# Design review: a nanobody against a RelE/ParE family toxin

The binder covers a surface built mostly from the strands and loops of the target, a type II toxin-antitoxin system RelE/ParE family toxin from Candidatus Uhrbacteria. Acidic side chains lie among nonpolar and basic ones across this face. The binder is a 115-residue nanobody, numbered sequentially along its chain rather than by an antibody scheme.

Target sequence: MFQVFISDDAGEFVRSLPKDAREKMKDIFRALQFYPQTKHLRMKKLTGQEVFRIRVGRYRILCEIDGKMCRIDINAINDRKDVYR

Starting binder: QVQLVESGGALVQPGGSLRLSCAASGFIVSKRNMRWYRQAPGKEREWVAGMYPKNTTTSYEDSVKGRFTISRDDARNTVYLQMNSLKPEDTAVYYCNVVLGSIYWGQGTQVTVSS

Every structure and outcome here comes from computational prediction of the interface, not from measurement. Each candidate is made from, and compared with, the best design so far, called the parent sequence. All changes are in the binder.

## 1. G101F

The first candidate carries G101F and is predicted to bind more loosely than the parent sequence. Glycine at this CDR3 position only grazes target L62, A76 and N78, while phenylalanine rests against target D9. An aromatic face is a poor partner for a carboxylate, and the loop may also miss glycine's flexibility. G101 stays.

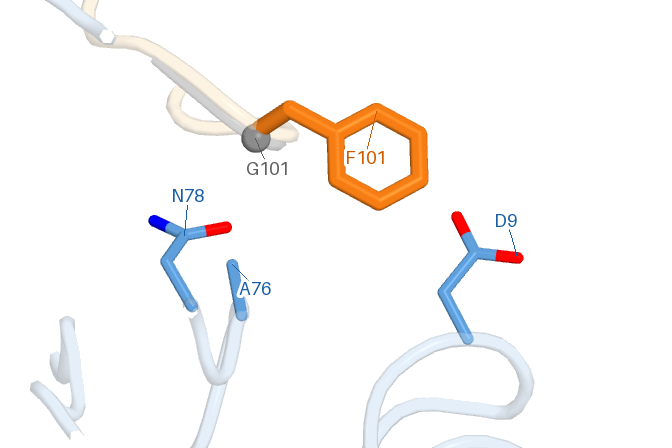
G101F is shown with target D9, A76 and N78, with the old side chain in gray, the new one in orange and target residues in blue. These views use one predicted model apiece and draw its polar contacts as dashes; only those that persist from model to model count as bonds in the text.

## 2. R32Y, N55E and S102Q

The R32Y, N55E, S102Q variant looks like a worse binder than the parent sequence in the prediction. In CDR1, Y32 only brushes target D9, as arginine did. E55 in CDR2 finds no steady partner, and Q102 in CDR3 gains just a faint touch on target L62. Meanwhile, binder I103 loses its packing against L62, a possible cost that cannot be assigned to any one change. The set is dropped.

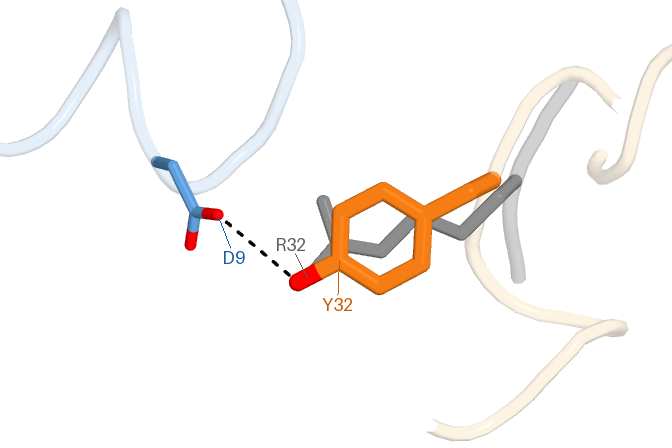
R32Y is shown beside target D9.

## 3. R32Y and N55E

Computed scoring of R32Y with N55E places the candidate below the parent sequence. E55 now forms a salt bridge with target R71, but Y32 still makes little contact with D9. Binder I103 again loses its packing against L62, so that loss does not require S102Q. An exposed salt bridge competes with water and may offer too little in return. The starting design remains the parent sequence.

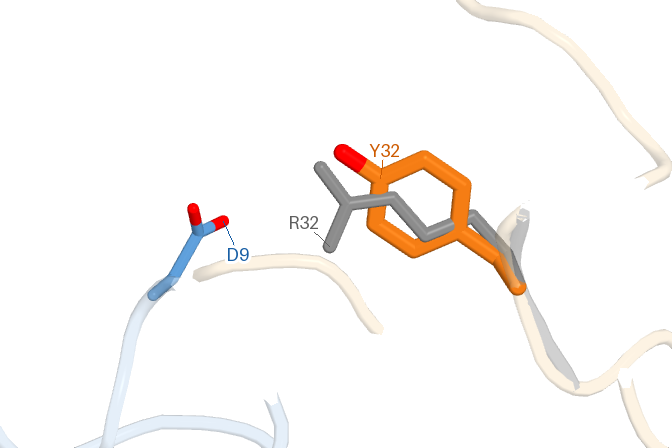
The close-up shows R32Y and target D9.

## 4. R32Y, V99I and L100V

For the binder carrying R32Y, V99I and L100V, predicted association is favored over the parent sequence. This time Y32 lies against target D9 and hydrogen-bonds to it. In CDR3, the larger I99 keeps valine's contacts with target E64 and N75 while exchanging L62 for V51. Position 100 stays peripheral, its light contact moving from target L62, N75 and A76 to D9.

The CDR3 changes may help tyrosine settle against D9, though their contributions are not separated. All three changes carry forward.

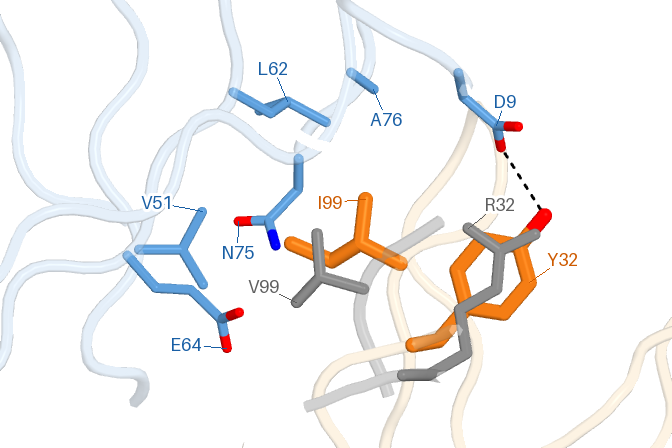
V99I and R32Y are shown with target D9, V51, L62, E64, N75 and A76.

## 5. Y32K and T57G

With Y32K and T57G under evaluation, the modelled binder is looser than the parent sequence. K32 replaces tyrosine's hydrogen bond and packing with a salt bridge to target D9. In CDR2, position 57 only skims target M69 before and after, and binder T56 gains a hydrogen bond to target R71. Losing the ring's contact or loosening CDR2 with glycine could outweigh these gains. Neither change is kept.

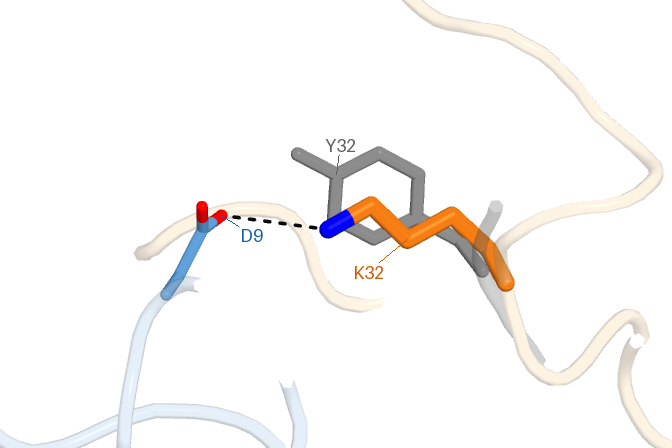
Y32K is drawn next to target D9.

## 6. S59G and I103L

The S59G, I103L variant looks like a far worse binder than the parent sequence, and the prediction finds no reliable placement for it. In the parent sequence, S59 hydrogen-bonds to target D66 and contacts M69, while I103 rests on L62. Glycine removes the hydroxyl, and leucine shifts the branch point of a nonpolar side chain. Either could matter, and both are discarded.

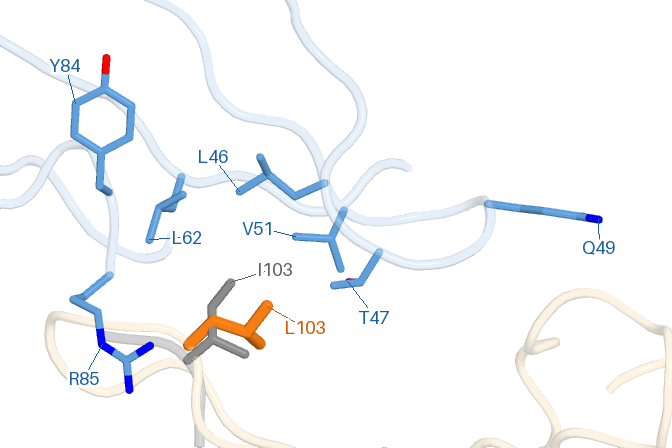
I103L is shown with target L46, T47, Q49, V51, L62, Y84 and R85.

## 7. N33D and R35K

Scoring of N33D with R35K puts predicted binding far below the parent sequence. N33 in CDR1 hydrogen-bonds to target E64 and D73. Aspartate gains a hydrogen bond to target N75 but brings a negative charge close to both acids. Since K35 preserves arginine's salt bridge with E64, repulsion at position 33 is the likelier problem.

Binder K54 gains contacts with target F5, I6 and S7, but binder Y52 loses its hydrogen bond to D66 and its packing against D73. Framework R45 also loses packing against target G48. The parent sequence stands.

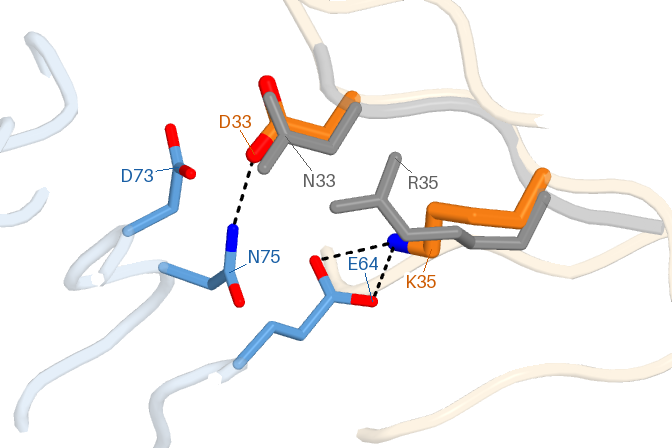
N33D and R35K are shown with target E64, D73 and N75.

## 8. R35H and S102Q

With R35H and S102Q, modelled association is favored over the parent sequence. H35 trades the salt bridge to target E64 for a hydrogen bond and close packing. Position 102 stays marginal, brushing target L62 instead of R85.

Binder K54 now lies against target F5 and S7, and its backbone hydrogen-bonds to R71, while binder N33 and Y52 lose packing against D73. The compact histidine may let CDR2 sit differently, although it is not tested alone. Both changes carry forward.

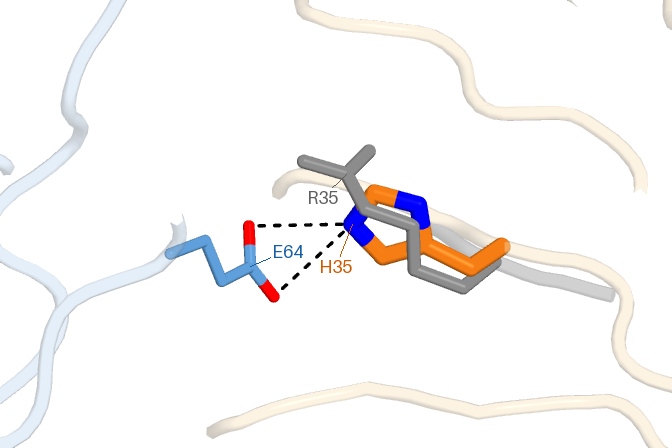
R35H is shown with target E64.

## 9. Y32W and Y52Q

The candidate combining Y32W and Y52Q is predicted to bind far more loosely than the parent sequence, with no dependable bound arrangement. Y32 had hydrogen-bonded to target D9, while Y52 in CDR2 had hydrogen-bonded to D66 and lain against D66 and R71. Tryptophan adds bulk without a hydroxyl, and glutamine lacks a flat ring to set against arginine. Either loss could explain the result. Both tyrosines stay.

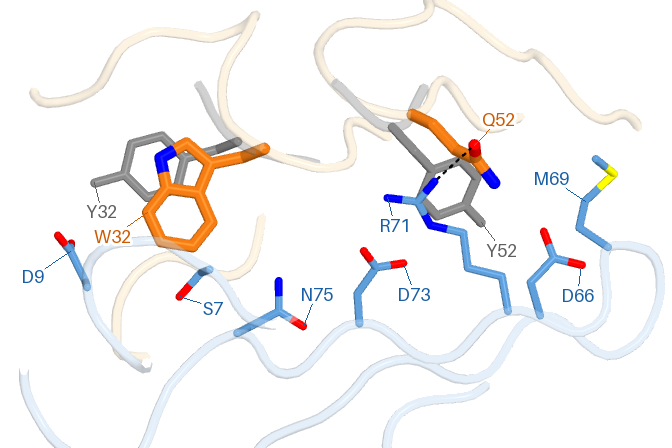
Y52Q and Y32W are shown with target S7, D9, D66, M69, R71, D73 and N75.

## 10. N33F and T57I

The N33F, T57I variant looks far worse than the parent sequence in the model, which cannot place it confidently on the target. Phenylalanine is bulky and cannot replace N33's hydrogen bonds to target E64 and D73. Isoleucine could in principle suit target M69, which T57 contacts in the parent sequence. That makes N33F the stronger suspect, though neither change is isolated or kept.

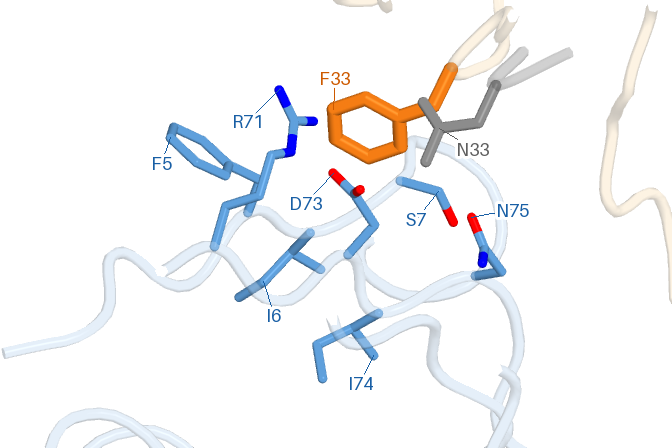
N33F is shown with target F5, I6, S7, R71, D73, I74 and N75.

## 11. I103T

Scoring of I103T places its predicted binding below the parent sequence. I103 lightly touches target L46, Q49, V51 and L62, whereas threonine reaches only Q49. In the framework, W47 gains packing against target K68 and E44 loses it against G48. A shorter, polar side chain probably covers this mostly nonpolar patch less well. I103 stays.

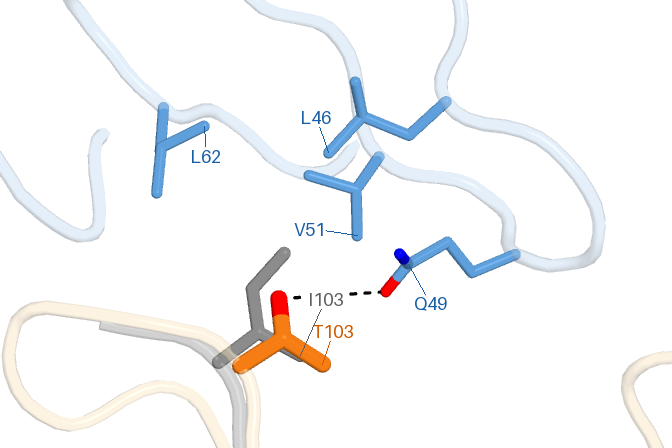
I103T is shown with target L46, Q49, V51 and L62.

## 12. Y32D, Y52A and I99V

For the binder carrying Y32D, Y52A and I99V, predicted association is strongly disfavored relative to the parent sequence, and its position on the target is uncertain. Aspartate would put a like charge near target D9, and alanine removes the ring and hydroxyl that met D66 and R71. Valine shortens the side chain that reached target V51, but the starting design accommodated it. The tyrosine replacements therefore seem the likelier causes. All three are dropped.

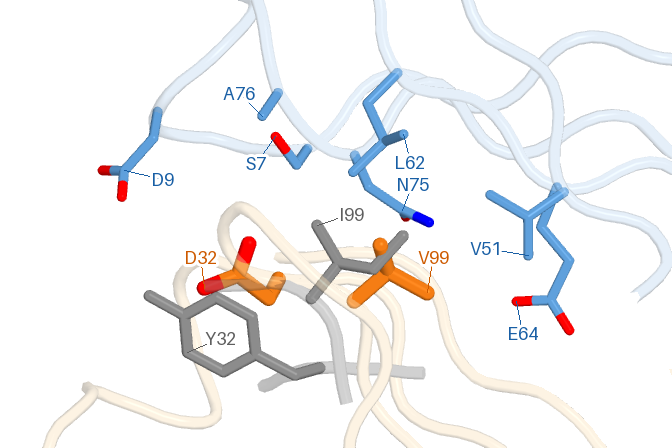
I99V and Y32D are shown with target S7, D9, V51, L62, E64, N75 and A76.

## 13. H35R and Y52Q

Evaluating H35R with Y52Q gives a far looser predicted binder than the parent sequence, without a trustworthy model of the complex. H35R restores an arginine that paired with target E64 in earlier designs. Y52Q is shared with candidate 9, which points toward the loss of tyrosine's contacts with D66 and R71 without proving it. The parent sequence is unchanged.

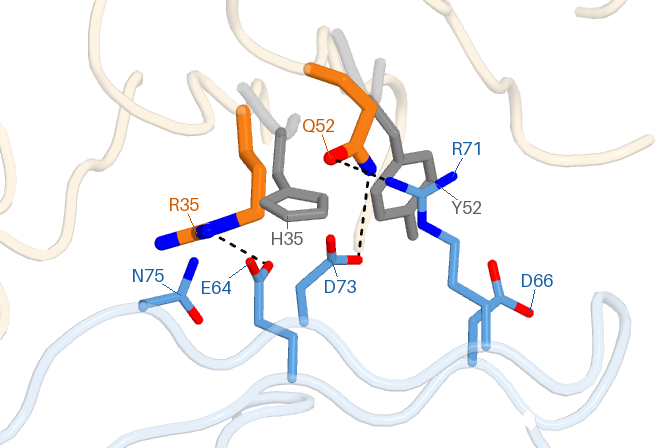
Y52Q and H35R are shown with target E64, D66, R71, D73 and N75.

## 14. N33K

The N33K variant looks like a far worse binder than the parent sequence in the prediction. Lysine forms a salt bridge with target D73 but gives up asparagine's hydrogen bonding across E64 and D73. Binder Y52 shifts its packing from D66 toward M69 and D73, and binder K54 loses its packing against F5 and S7. Complementary charge is evidently not enough, perhaps because the longer side chain disturbs CDR2. N33 stays.

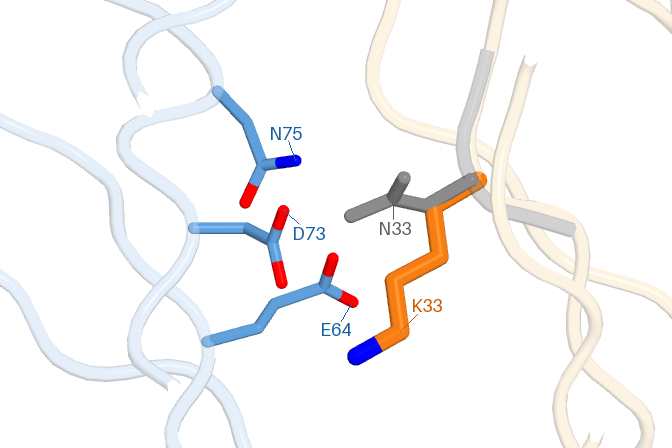
N33K is shown with target E64, D73 and N75.

## 15. Y52H and I103V

Computed scoring of Y52H with I103V places the candidate far below the parent sequence, and no convincing bound structure emerges. Histidine keeps a ring but may be too short to reproduce tyrosine's hydrogen bond to target D66. Valine offers less reach toward the patch around target L46, V51 and L62. The effects cannot be separated, and neither change is kept.

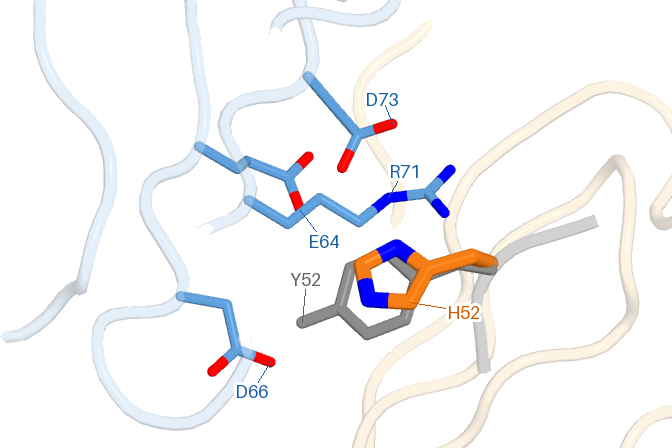
Y52H is shown with target E64, D66, R71 and D73.

## 16. P53V

For the binder carrying P53V, predicted association is favored over the parent sequence. Neither proline nor valine makes steady contact with the target, so direct contacts do not explain the gain. Removing proline's backbone constraint may help CDR2 position the neighboring Y52 and K54. The change is kept.

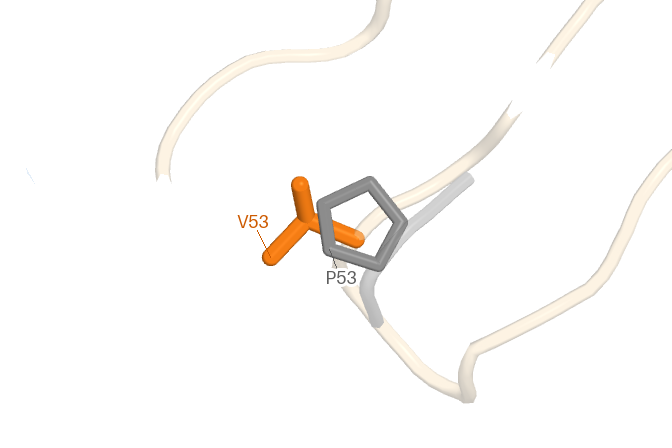
P53V is shown with no target residue close enough to be drawn.

## The final design

Candidate 16 is the best overall, carrying R32Y, R35H, P53V, V99I, L100V and S102Q. It is predicted to bind far better than the starting design, with a confidently modelled interface.

Final binder: QVQLVESGGALVQPGGSLRLSCAASGFIVSKYNMHWYRQAPGKEREWVAGMYVKNTTTSYEDSVKGRFTISRDDARNTVYLQMNSLKPEDTAVYYCNVIVGQIYWGQGTQVTVSS

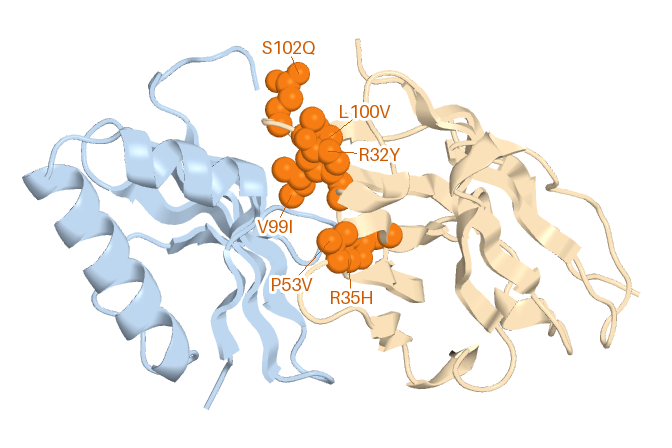
The whole final complex shows the target in pale blue, the binder in pale orange and the side chains that differ from the start as orange spheres.

## What this target wants from a binder

The predictions favor well-fitted hydrogen-bond donors against the target's acids: binder Y32 at D9, N33 at E64 and D73, H35 at E64, and Y52 and S59 at D66. The small neutral amide at 33 and the tyrosine at 52 look especially worth preserving. Every candidate replacing either fares far worse, although Y52 is never changed alone.

In CDR3, they favor isoleucine at 99 against target V51, isoleucine at 103 near the nonpolar patch, and glycine at 101, whose backbone hydrogen-bonds to N78 in the final model. In CDR2, valine is preferred to proline at 53, while K54 contacts target F5 and S7 and forms a salt bridge with D8, and T57 rests on M69. Framework Y37, R45, W47 and W105 cover target G48 to E50, and binder D62 pairs with target K68, though none of these is varied.

The predictions argue against acidic or long side chains at 33, a bulky ring at 101 and a small polar residue at 103. They also caution against pursuing salt bridges at the expense of fit, since the candidates that add one through E55, K32 or K33 all fall below their parent sequence.